The surface this antibody Fv covers runs from a loop near the target's N-terminus, along a helix bearing both nonpolar and charged side chains, to the end of another helix. The target is an XRE-type DNA-binding protein from Gammaproteobacteria.

Its sequence is: MNTQNIFELLTDDPVEYTLNSLKAKLAIALVELIREKGWTQTATAEQLQISQPRVSNLVRGKLDKFSIDALLSMLVRTGYKIDSTFDPSNSSIPLTMEVKKGR

The starting Fv is: VH: EVQLVQSGAEVKKPGASVKVSCKASGYTIYISANHWVRQAPGQGLEWIGYIFPFVSKTTYRRKFQGRVTMTADTSTSTVYMELSSLRSEDTAVYYCARHNFLSPGLPLDYWGQGTLVTVSS VL: DVQVTQSPSSLSASVGDRVTITCRSSQSDEPWKAFATFSWYLHKPGKAPQLLIYERSKRASGVPDRFSGSGSGTDFTLTISSLQPEDFATYYCQQSHYSSSTFGQGTKVEIK

In silico complex, binder last:
Amino acid sequence: MNTQNIFELLTDDPVEYTLNSLKAKLAIALVELIREKGWTQTATAEQLQISQPRVSNLVRGKLDKFSIDALLSMLVRTGYKIDSTFDPSNSSIPLTMEVKKGR
Amino acid sequence: EVQLVQSGAEVKKPGASVKVSCKASGYTIYISANHWVRQAPGQGLEWIGYIFPFVSKTTYRRKFQGRVTMTADTSTSTVYMELSSLRSEDTAVYYCARHNFLSPGLPLDYWGQGTLVTVSS
Amino acid sequence: DVQVTQSPSSLSASVGDRVTITCRSSQSDEPWKAFATFSWYLHKPGKAPQLLIYERSKRASGVPDRFSGSGSGTDFTLTISSLQPEDFATYYCQQSHYSSSTFGQGTKVEIK
Repeated sequence: MNTQNIFELLTDDPVEYTLNSLKAKLAIALVELIREKGWTQTATAEQLQISQPRVSNLVRGKLDKFSIDALLSMLVRTGYKIDSTFDPSNSSIPLTMEVKKGR
Repeated sequence: EVQLVQSGAEVKKPGASVKVSCKASGYTIYISANHWVRQAPGQGLEWIGYIFPFVSKTTYRRKFQGRVTMTADTSTSTVYMELSSLRSEDTAVYYCARHNFLSPGLPLDYWGQGTLVTVSS
Repeated sequence: DVQVTQSPSSLSASVGDRVTITCRSSQSDEPWKAFATFSWYLHKPGKAPQLLIYERSKRASGVPDRFSGSGSGTDFTLTISSLQPEDFATYYCQQSHYSSSTFGQGTKVEIK
């Protein structure tokens, strides 16, 4: 199986680059939360509701093992909120989405 | 507070190598893109490349490919840039700079103080 | 490689003047707006460069509101609405695409 990091496969394909960059940012938010909380690998697996091997893949940046849906789900489980606004009259910024910590 | 402290000035002969260090505090280098930029005397800023340890990515500007190596030691929170086969035109102040990938659109928000590398016979 | 050309390369101005600096990229940012950033830096001799503007028009933290950025496509502009004594410096634009980056050659703003 391919063991290369997802960023080693990046090309000038704007779709692939956009999705990989978003995955990295979502994964980094989770890694920073784990560090901030001081969770062990076992505690992290419980909080994120994933197996310990998947925790290892996450913290080592093996992002080809994760979908954007999975990363967002883990963020929501740990208390992040996704707020979105759609304004079709704003021709330059018709849609915004914010991933932010809850109260 | 974010701070980047670089190693001291170096004098080298043509054909030698130089390794500049950049010790970071106030942020985690593992999850940041760590850039190097230089300025030759009387010249503008020139981007050299970056290292992004979390995803094991290094990217170098084409003119430096094959002569530059960037590494990170997360245990000491230190990033390194090594430039080999030095020439007189490599005389410059070398800066390290942080790009926090989580910050929206902030390309290089914190910079080291710079390291003068002089290449002379 | 993307080339970025700044204009002018130098200018002389007095305190209180409106100053405009332009960057032109050899490659439009329209097809890759989500991947490209365009930013402006201030650099004084003996000091590290300082970020002023990012994402074309957003001011970095602590940057006074006299600094503004605008533009899209190939043409980008930094405006200083009322030049102050601390603003005499060299200004650089930067365009980043994918995993690479290019600085303009710089604009030196000198006291008249």

Residues are numbered sequentially along each chain, not by an antibody scheme. All structures and outcomes here come from computation, and none from experiment. Each mutant is built on, and compared with, the best design so far, called the template.

Do heavy-chain Phe101→Gln and Leu102→Asp raise, lower or preserve predicted binding? They lower it greatly. Both original CDR-H3 residues rest against target Lys25, and Leu102 also meets target Ile28, whereas the mutant cannot be placed reliably. An aspartate near a lysine may look attractive, but this helix face seems to need nonpolar cover.

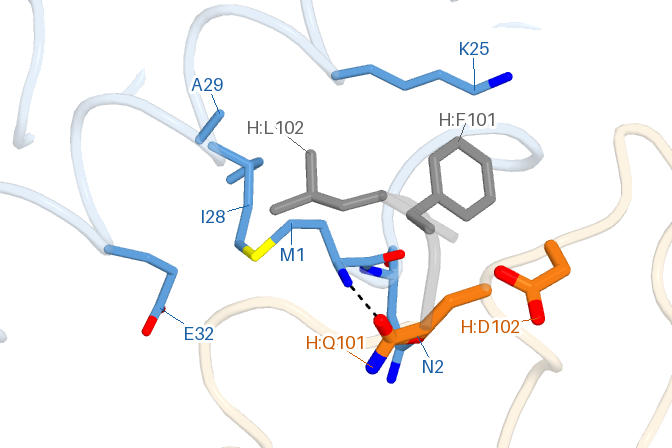
Heavy-chain Phe101→Gln and Leu102→Asp, with old side chains gray, new ones orange, and target residues including Lys25 and Ile28 blue. These views use one predicted model apiece and draw its polar contacts as dashes; the text counts only contacts that most of the models share.

Is heavy-chain Lys57→Leu predicted to improve on the template? Yes, and it is carried forward. The lysine, in CDR-H2, only grazes target Phe7, while leucine settles against target Leu10. Light-chain Tyr98 also gains contact with that leucine and a hydrogen bond to the backbone of target Thr11. An uncharged side chain probably suits this greasy stretch of loop better.

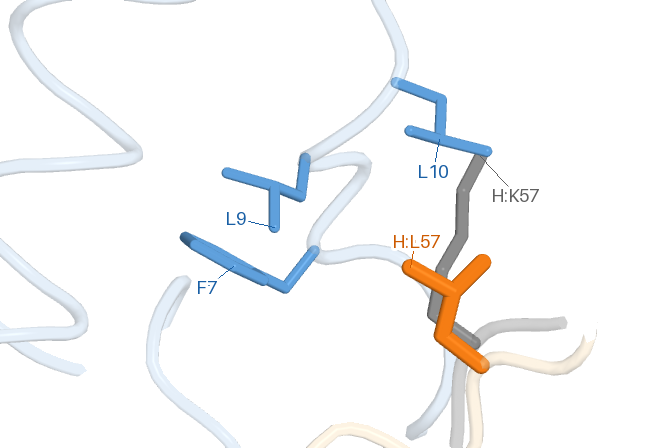
Heavy-chain Lys57→Leu beside target Phe7, Leu9 and Leu10.

Are heavy-chain Phe54→Tyr, Val55→Ile and Phe101→Leu likely to harm binding? No, they likely help, and this mutant becomes the template. Tyr54 keeps the ring's place among target Ala27, Ile28, Val31, Gly61 and Leu63, touches Val59, and adds a hydrogen bond to the Leu58 backbone. The longer Ile55 reaches target Leu9 as well as Phe7, and Leu101 trades target Lys25 for Ile28. Fuller nonpolar packing may explain the gain, though no single replacement can claim it.

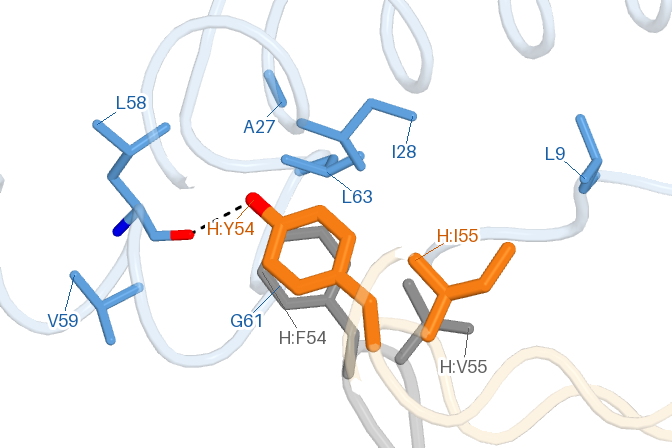
Heavy-chain Phe54→Tyr and Val55→Ile with target Leu9, Ile28, Leu58 and Leu63.

What does heavy-chain Tyr30→Ile do to predicted affinity? It reduces it sharply. The tyrosine, in CDR-H1, hydrogen-bonds to the backbone of target Val59, while isoleucine makes no lasting contact. It presumably lacks both the reach and the polar tip that this helix end calls for.

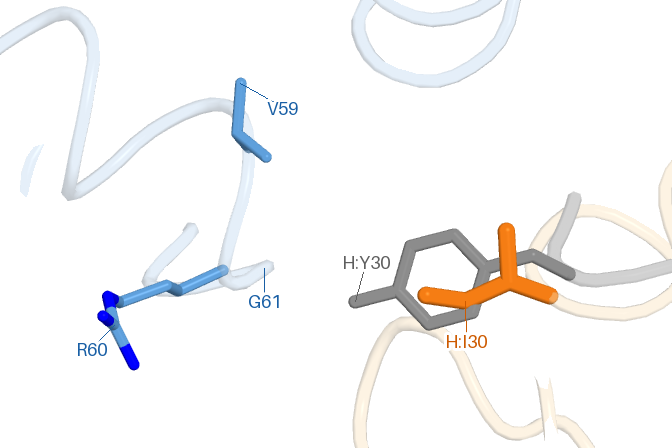
Heavy-chain Tyr30→Ile near target Val59, Arg60 and Gly61.

Does modelled binding survive heavy-chain Tyr30→Arg intact? No, it weakens severely. Arginine is long and can donate hydrogen bonds, yet it neither keeps the bond to target Val59 nor finds another steady partner. The Fv shifts, losing contacts with target Phe7, Ile28 and Val31, so length and polarity apparently cannot stand in for the tyrosine.

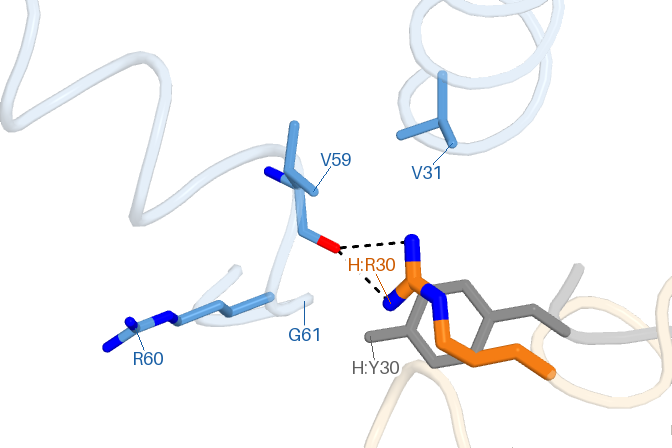
Heavy-chain Tyr30→Arg near target Val31, Val59 and Arg60.

Do heavy-chain Ile31→Ser and light-chain Arg56→Ala weaken the predicted interaction? Yes, they weaken it. Ile31 lies against target Ile28, Val31 and Glu32; serine keeps the first and hydrogen-bonds to the last, but gives up Val31. Light-chain position 56 has no steady contact in either form, so lost heavy-chain packing is the likelier cause, though it is not isolated.

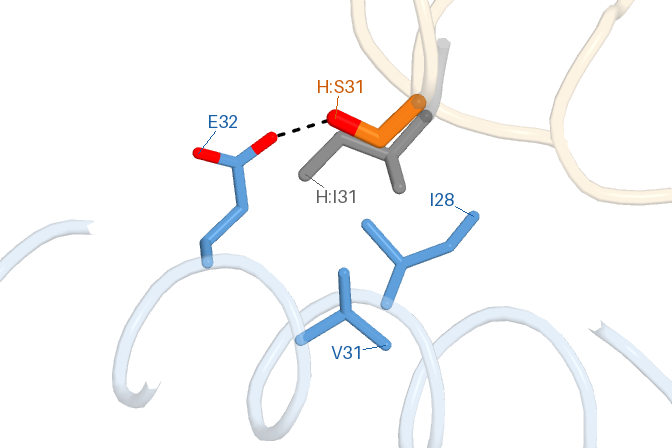
Heavy-chain Ile31→Ser with target Ile28, Val31 and Glu32.

Does heavy-chain Tyr54→Met raise, lower or preserve computed binding? It lowers it drastically. The tyrosine fills the hollow between target Ile28 and Leu63 and bonds to the target backbone; with methionine, no dependable arrangement emerges. A flexible nonpolar chain seems a poor substitute for a flat ring.

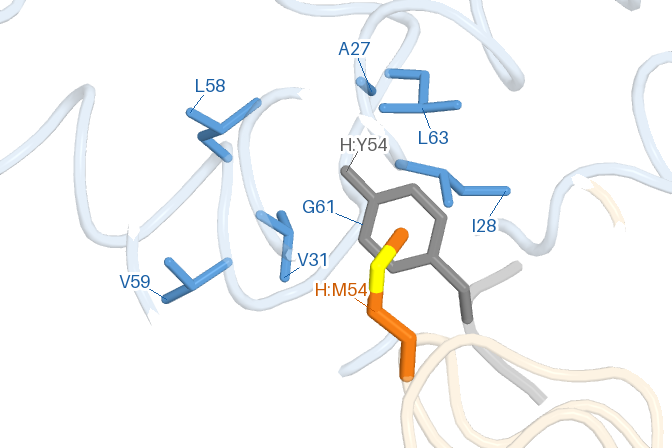
Heavy-chain Tyr54→Met among target Ala27, Ile28, Val31, Leu58 and Leu63.

Would you expect heavy-chain Ile31→Thr with Tyr54→Phe to improve on the template? The prediction is roughly equal, so the template stays. Phenylalanine keeps the ring's packing without the bond to target Leu58, while threonine loses target Val31 and hydrogen-bonds to Glu32. Unless the two replacements offset each other, the ring at position 54 matters more than its hydroxyl.

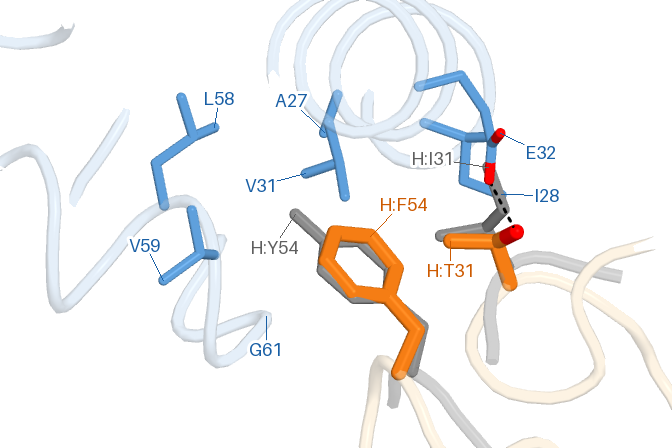
Heavy-chain Tyr54→Phe and Ile31→Thr with target Ile28, Val31, Glu32 and Leu58.

Are heavy-chain Ile31→Leu and Ile55→Thr, with light-chain Ser99→Arg, likely to harm binding? Yes, they are likely harmful. Leu31 keeps the isoleucine's partners, but Thr55 loses target Leu9. Arg99 forms a salt bridge with target Asp12, where serine only brushed Leu10. The Fv also moves, and heavy-chain Leu102 leaves target Ala29 and Glu32. The new charge pair apparently cannot repay the lost packing.

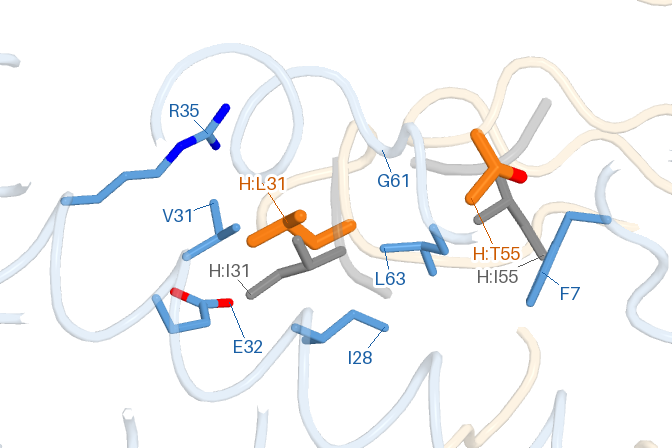
Heavy-chain Ile31→Leu and Ile55→Thr with target Phe7, Ile28, Val31 and Glu32.

What do heavy-chain Thr28→Ser and Ala33→Leu do to predicted affinity? They raise it, and both join the template. Thr28 touches and hydrogen-bonds to target Arg35, whereas serine merely skims target Glu32. Position 33 has no steady target contact before or after. The contacts do not explain this gain.

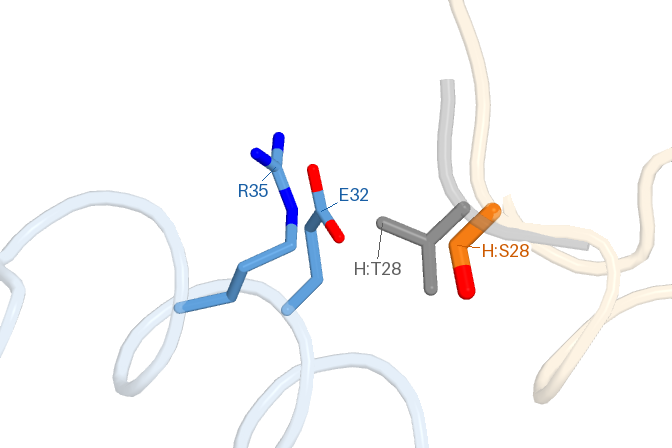
Heavy-chain Thr28→Ser near target Glu32 and Arg35.

Does predicted binding come through heavy-chain Ile31→Gly, Phe52→Ile and Ser56→Tyr intact? No, it falls steeply. Glycine gives up nearly all the isoleucine's packing, Ile52 loses the ring's contact with target Ile28, and Tyr56, like the serine, finds no steady partner. Stripping two neighbours from target Ile28 is a plausible cause.

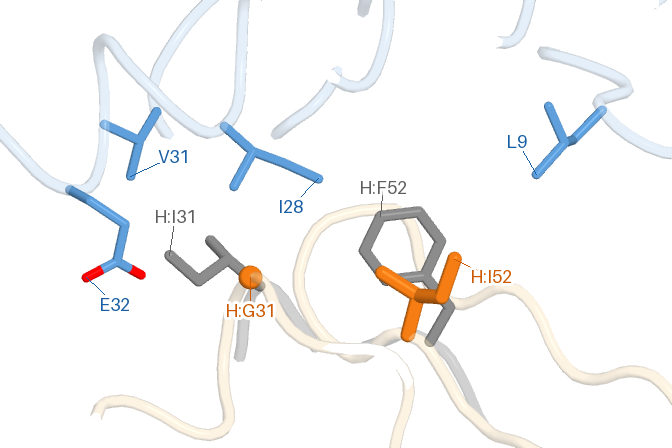
Heavy-chain Ile31→Gly and Phe52→Ile with target Leu9, Ile28, Val31 and Glu32.

Do heavy-chain Tyr50→Leu and Tyr54→Ile weaken the modelled interaction? Yes, by a wide margin, and the Fv has no trustworthy placement. Tyr50 only grazes target Leu10, while Tyr54 is surrounded by target residues. Suspicion therefore falls mainly on the loss of the latter ring, as with methionine.

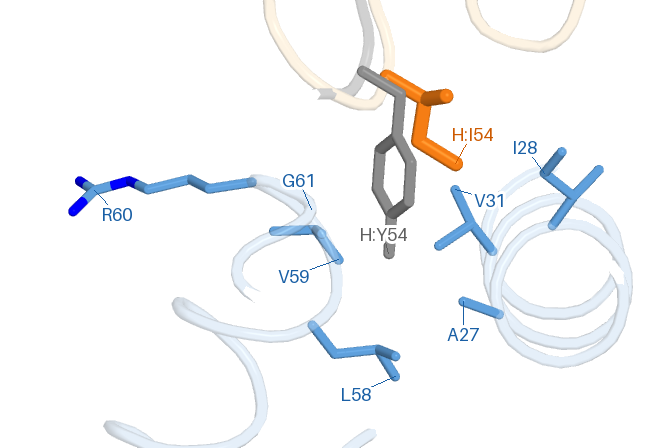
Heavy-chain Tyr54→Ile among target Ala27, Ile28, Val31 and Leu58.

Do heavy-chain Ile55→Tyr and light-chain Tyr98→His and Ser99→Val raise, lower or preserve predicted binding? They lower it greatly. Tyr55 meets target Ile6 instead of Phe7. Light-chain Tyr98 lies across target Leu10, Thr11, Asp12 and Tyr17, but neither new light-chain residue holds a contact. The Fv shifts and heavy-chain Tyr54 loses part of its packing. Extra bulk at position 55, a lost grip on the loop, or both could be responsible.

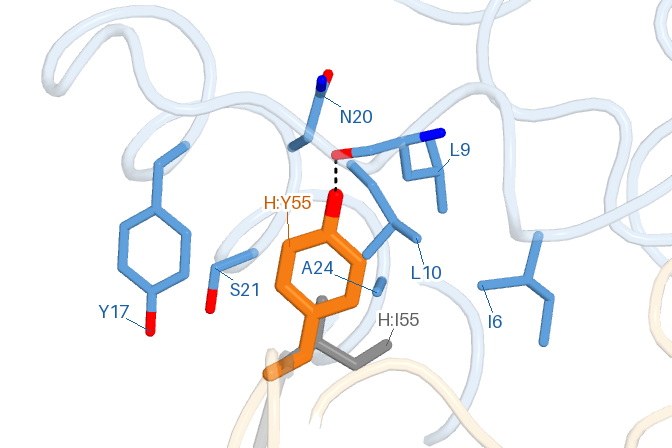
Heavy-chain Ile55→Tyr, with the old binder laid onto the new pose, near target Ile6, Leu9, Leu10 and Tyr17.

Is the mutant with heavy-chain Tyr30→Phe and Phe52→Val predicted to be an improvement? No, it is a long step backward, with no convincing complex. Phenylalanine lacks the hydroxyl for bonding to target Val59, and valine is probably too short to reach target Ile28. Their shares of the damage cannot be separated.

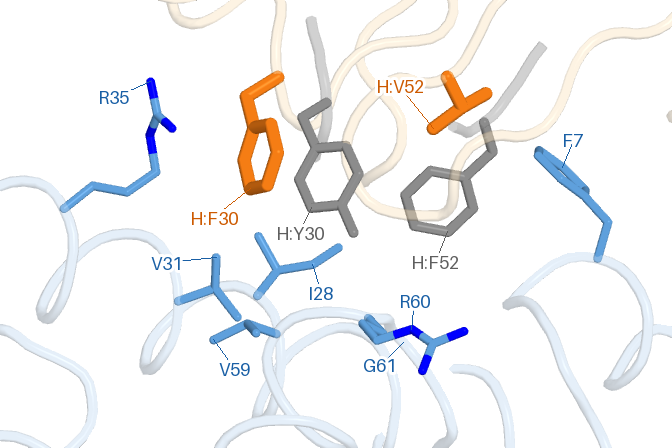
Heavy-chain Tyr30→Phe and Phe52→Val with target Phe7, Ile28 and Val59.

Are heavy-chain Tyr50→Asn and Tyr54→Arg likely to harm binding? Yes, very much so in the prediction. The faint touch on target Leu10 and the well-seated ring give way to a complex that cannot be modelled with confidence. Arginine would bring a charge into a largely nonpolar hollow, which is probably costly.

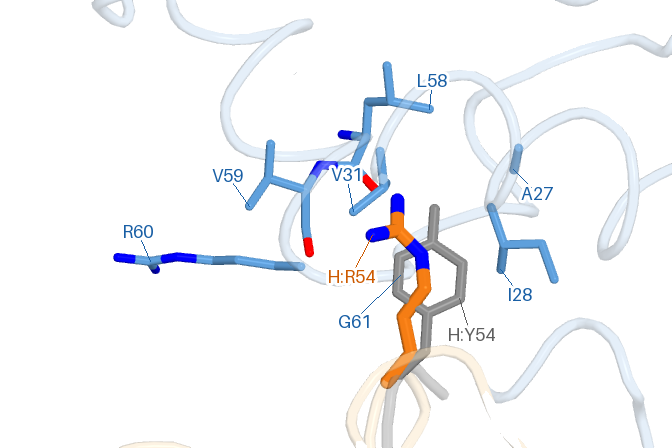
Heavy-chain Tyr54→Arg, with the mutant laid onto the template's pose, among target Ile28, Val31, Leu58 and Val59.

What do heavy-chain Tyr54→Leu and Ser56→Asp do to expected affinity? They cut it sharply, and the Fv's position is again uncertain. Ser56 has no steady contact to lose, although the added charge could matter. The simpler reading is that leucine, however hydrophobic, cannot fill the ring's place beside target Ile28.

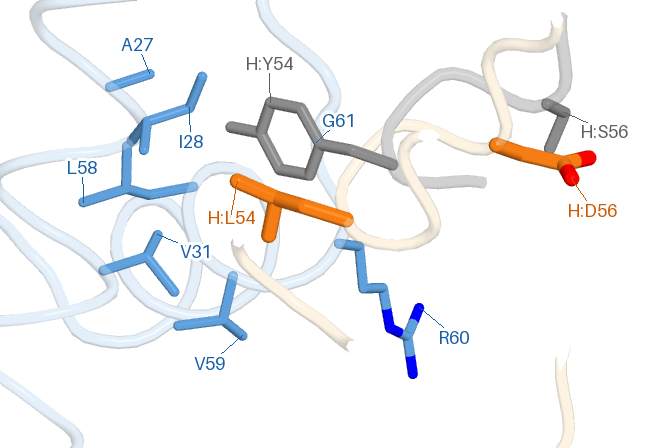
Heavy-chain Tyr54→Leu and Ser56→Asp with target Ala27, Ile28, Val31 and Leu58.

Does computed binding survive light-chain Pro31→Lys and Tyr98→Pro intact? Yes, and it improves, making this mutant the template. Pro31 has no steady partner, whereas lysine forms a salt bridge with target Asp12. Pro98 keeps only target Tyr17 from the tyrosine's contacts, but light-chain Trp32 picks up target Leu10. CDR-L1 seems to take over the hold on the loop from CDR-L3, though neither replacement is tested alone.

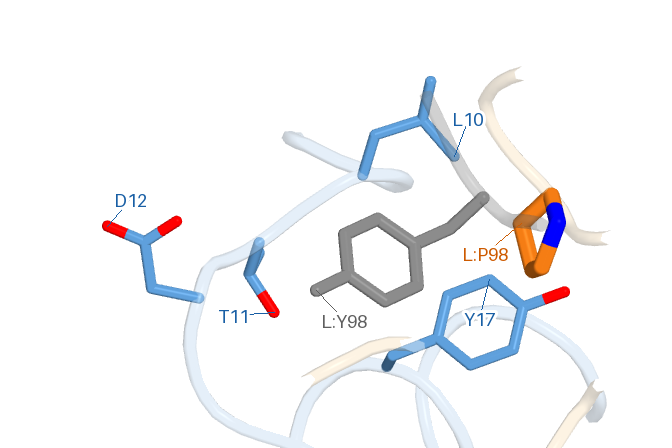
Light-chain Tyr98→Pro with target Leu10, Thr11, Asp12 and Tyr17.

Do heavy-chain Phe52→Tyr and light-chain Pro98→Arg weaken the predicted interaction? Yes, severely. The ring at position 52 leaves target Leu9 and Ile28 for Phe7, and arginine only brushes target Tyr17 and nearby residues. The Fv shifts, losing the salt bridge to target Asp12 and heavy-chain packing against target Leu9 and Leu10. Either site may lack room for a larger, more polar side chain.

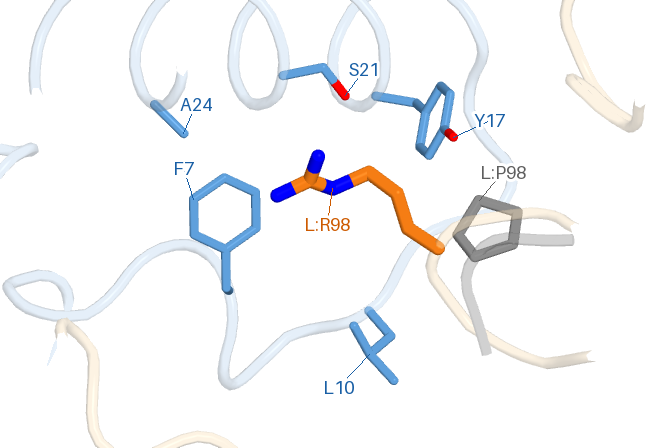
Light-chain Pro98→Arg near target Phe7, Tyr17, Ser21 and Ala24.

The best design carries heavy-chain Thr28→Ser, Ala33→Leu, Phe54→Tyr, Val55→Ile, Lys57→Leu and Phe101→Leu, with light-chain Pro31→Lys and Tyr98→Pro. It is predicted to bind far better than the starting Fv, and its interface is modelled with confidence.

Its sequence is: VH: EVQLVQSGAEVKKPGASVKVSCKASGYSIYISLNHWVRQAPGQGLEWIGYIFPYISLTTYRRKFQGRVTMTADTSTSTVYMELSSLRSEDTAVYYCARHNLLSPGLPLDYWGQGTLVTVSS VL: DVQVTQSPSSLSASVGDRVTITCRSSQSDEKWKAFATFSWYLHKPGKAPQLLIYERSKRASGVPDRFSGSGSGTDFTLTISSLQPEDFATYYCQQSHPSSSTFGQGTKVEIK

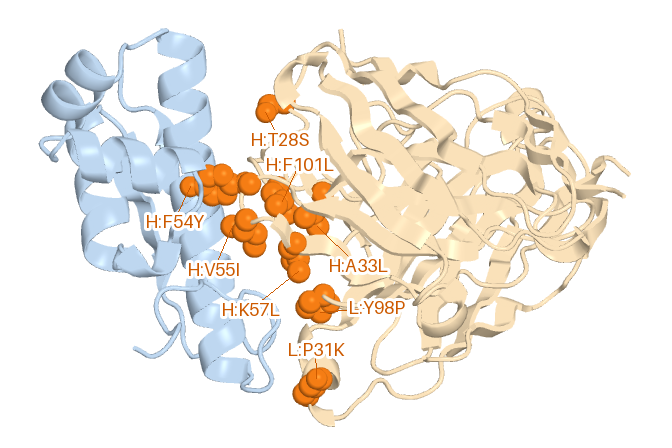
The whole final complex, with the target pale blue, the Fv pale orange, and side chains that differ from the start as orange spheres.

What, then, does this target want? The predictions favor an aromatic ring at heavy-chain position 54, tyrosine or probably phenylalanine, in the hollow lined by target Ala27, Ile28, Val31 and Leu63. They also favor heavy-chain Tyr30 bonding to the backbone of target Val59. Around these anchors they prefer nonpolar cover: heavy-chain Ile31, Phe52, Leu101 and Leu102 over target Ile28, and heavy-chain Ile55 and Leu57 against target Phe7, Leu9 and Leu10. Light-chain Trp32, Phe35 and Pro98 gather around target Tyr17, and light-chain Lys31 pairs with target Asp12.

The predictions most clearly disfavor removing the ring at heavy-chain position 54 or replacing heavy-chain Tyr30. On the less direct evidence of combined replacements, they also disfavor changing heavy-chain Phe52, shrinking heavy-chain Ile31 to serine or glycine, and making heavy-chain positions 101 and 102 polar. A new salt bridge appears worthwhile only when the nonpolar packing stays in place.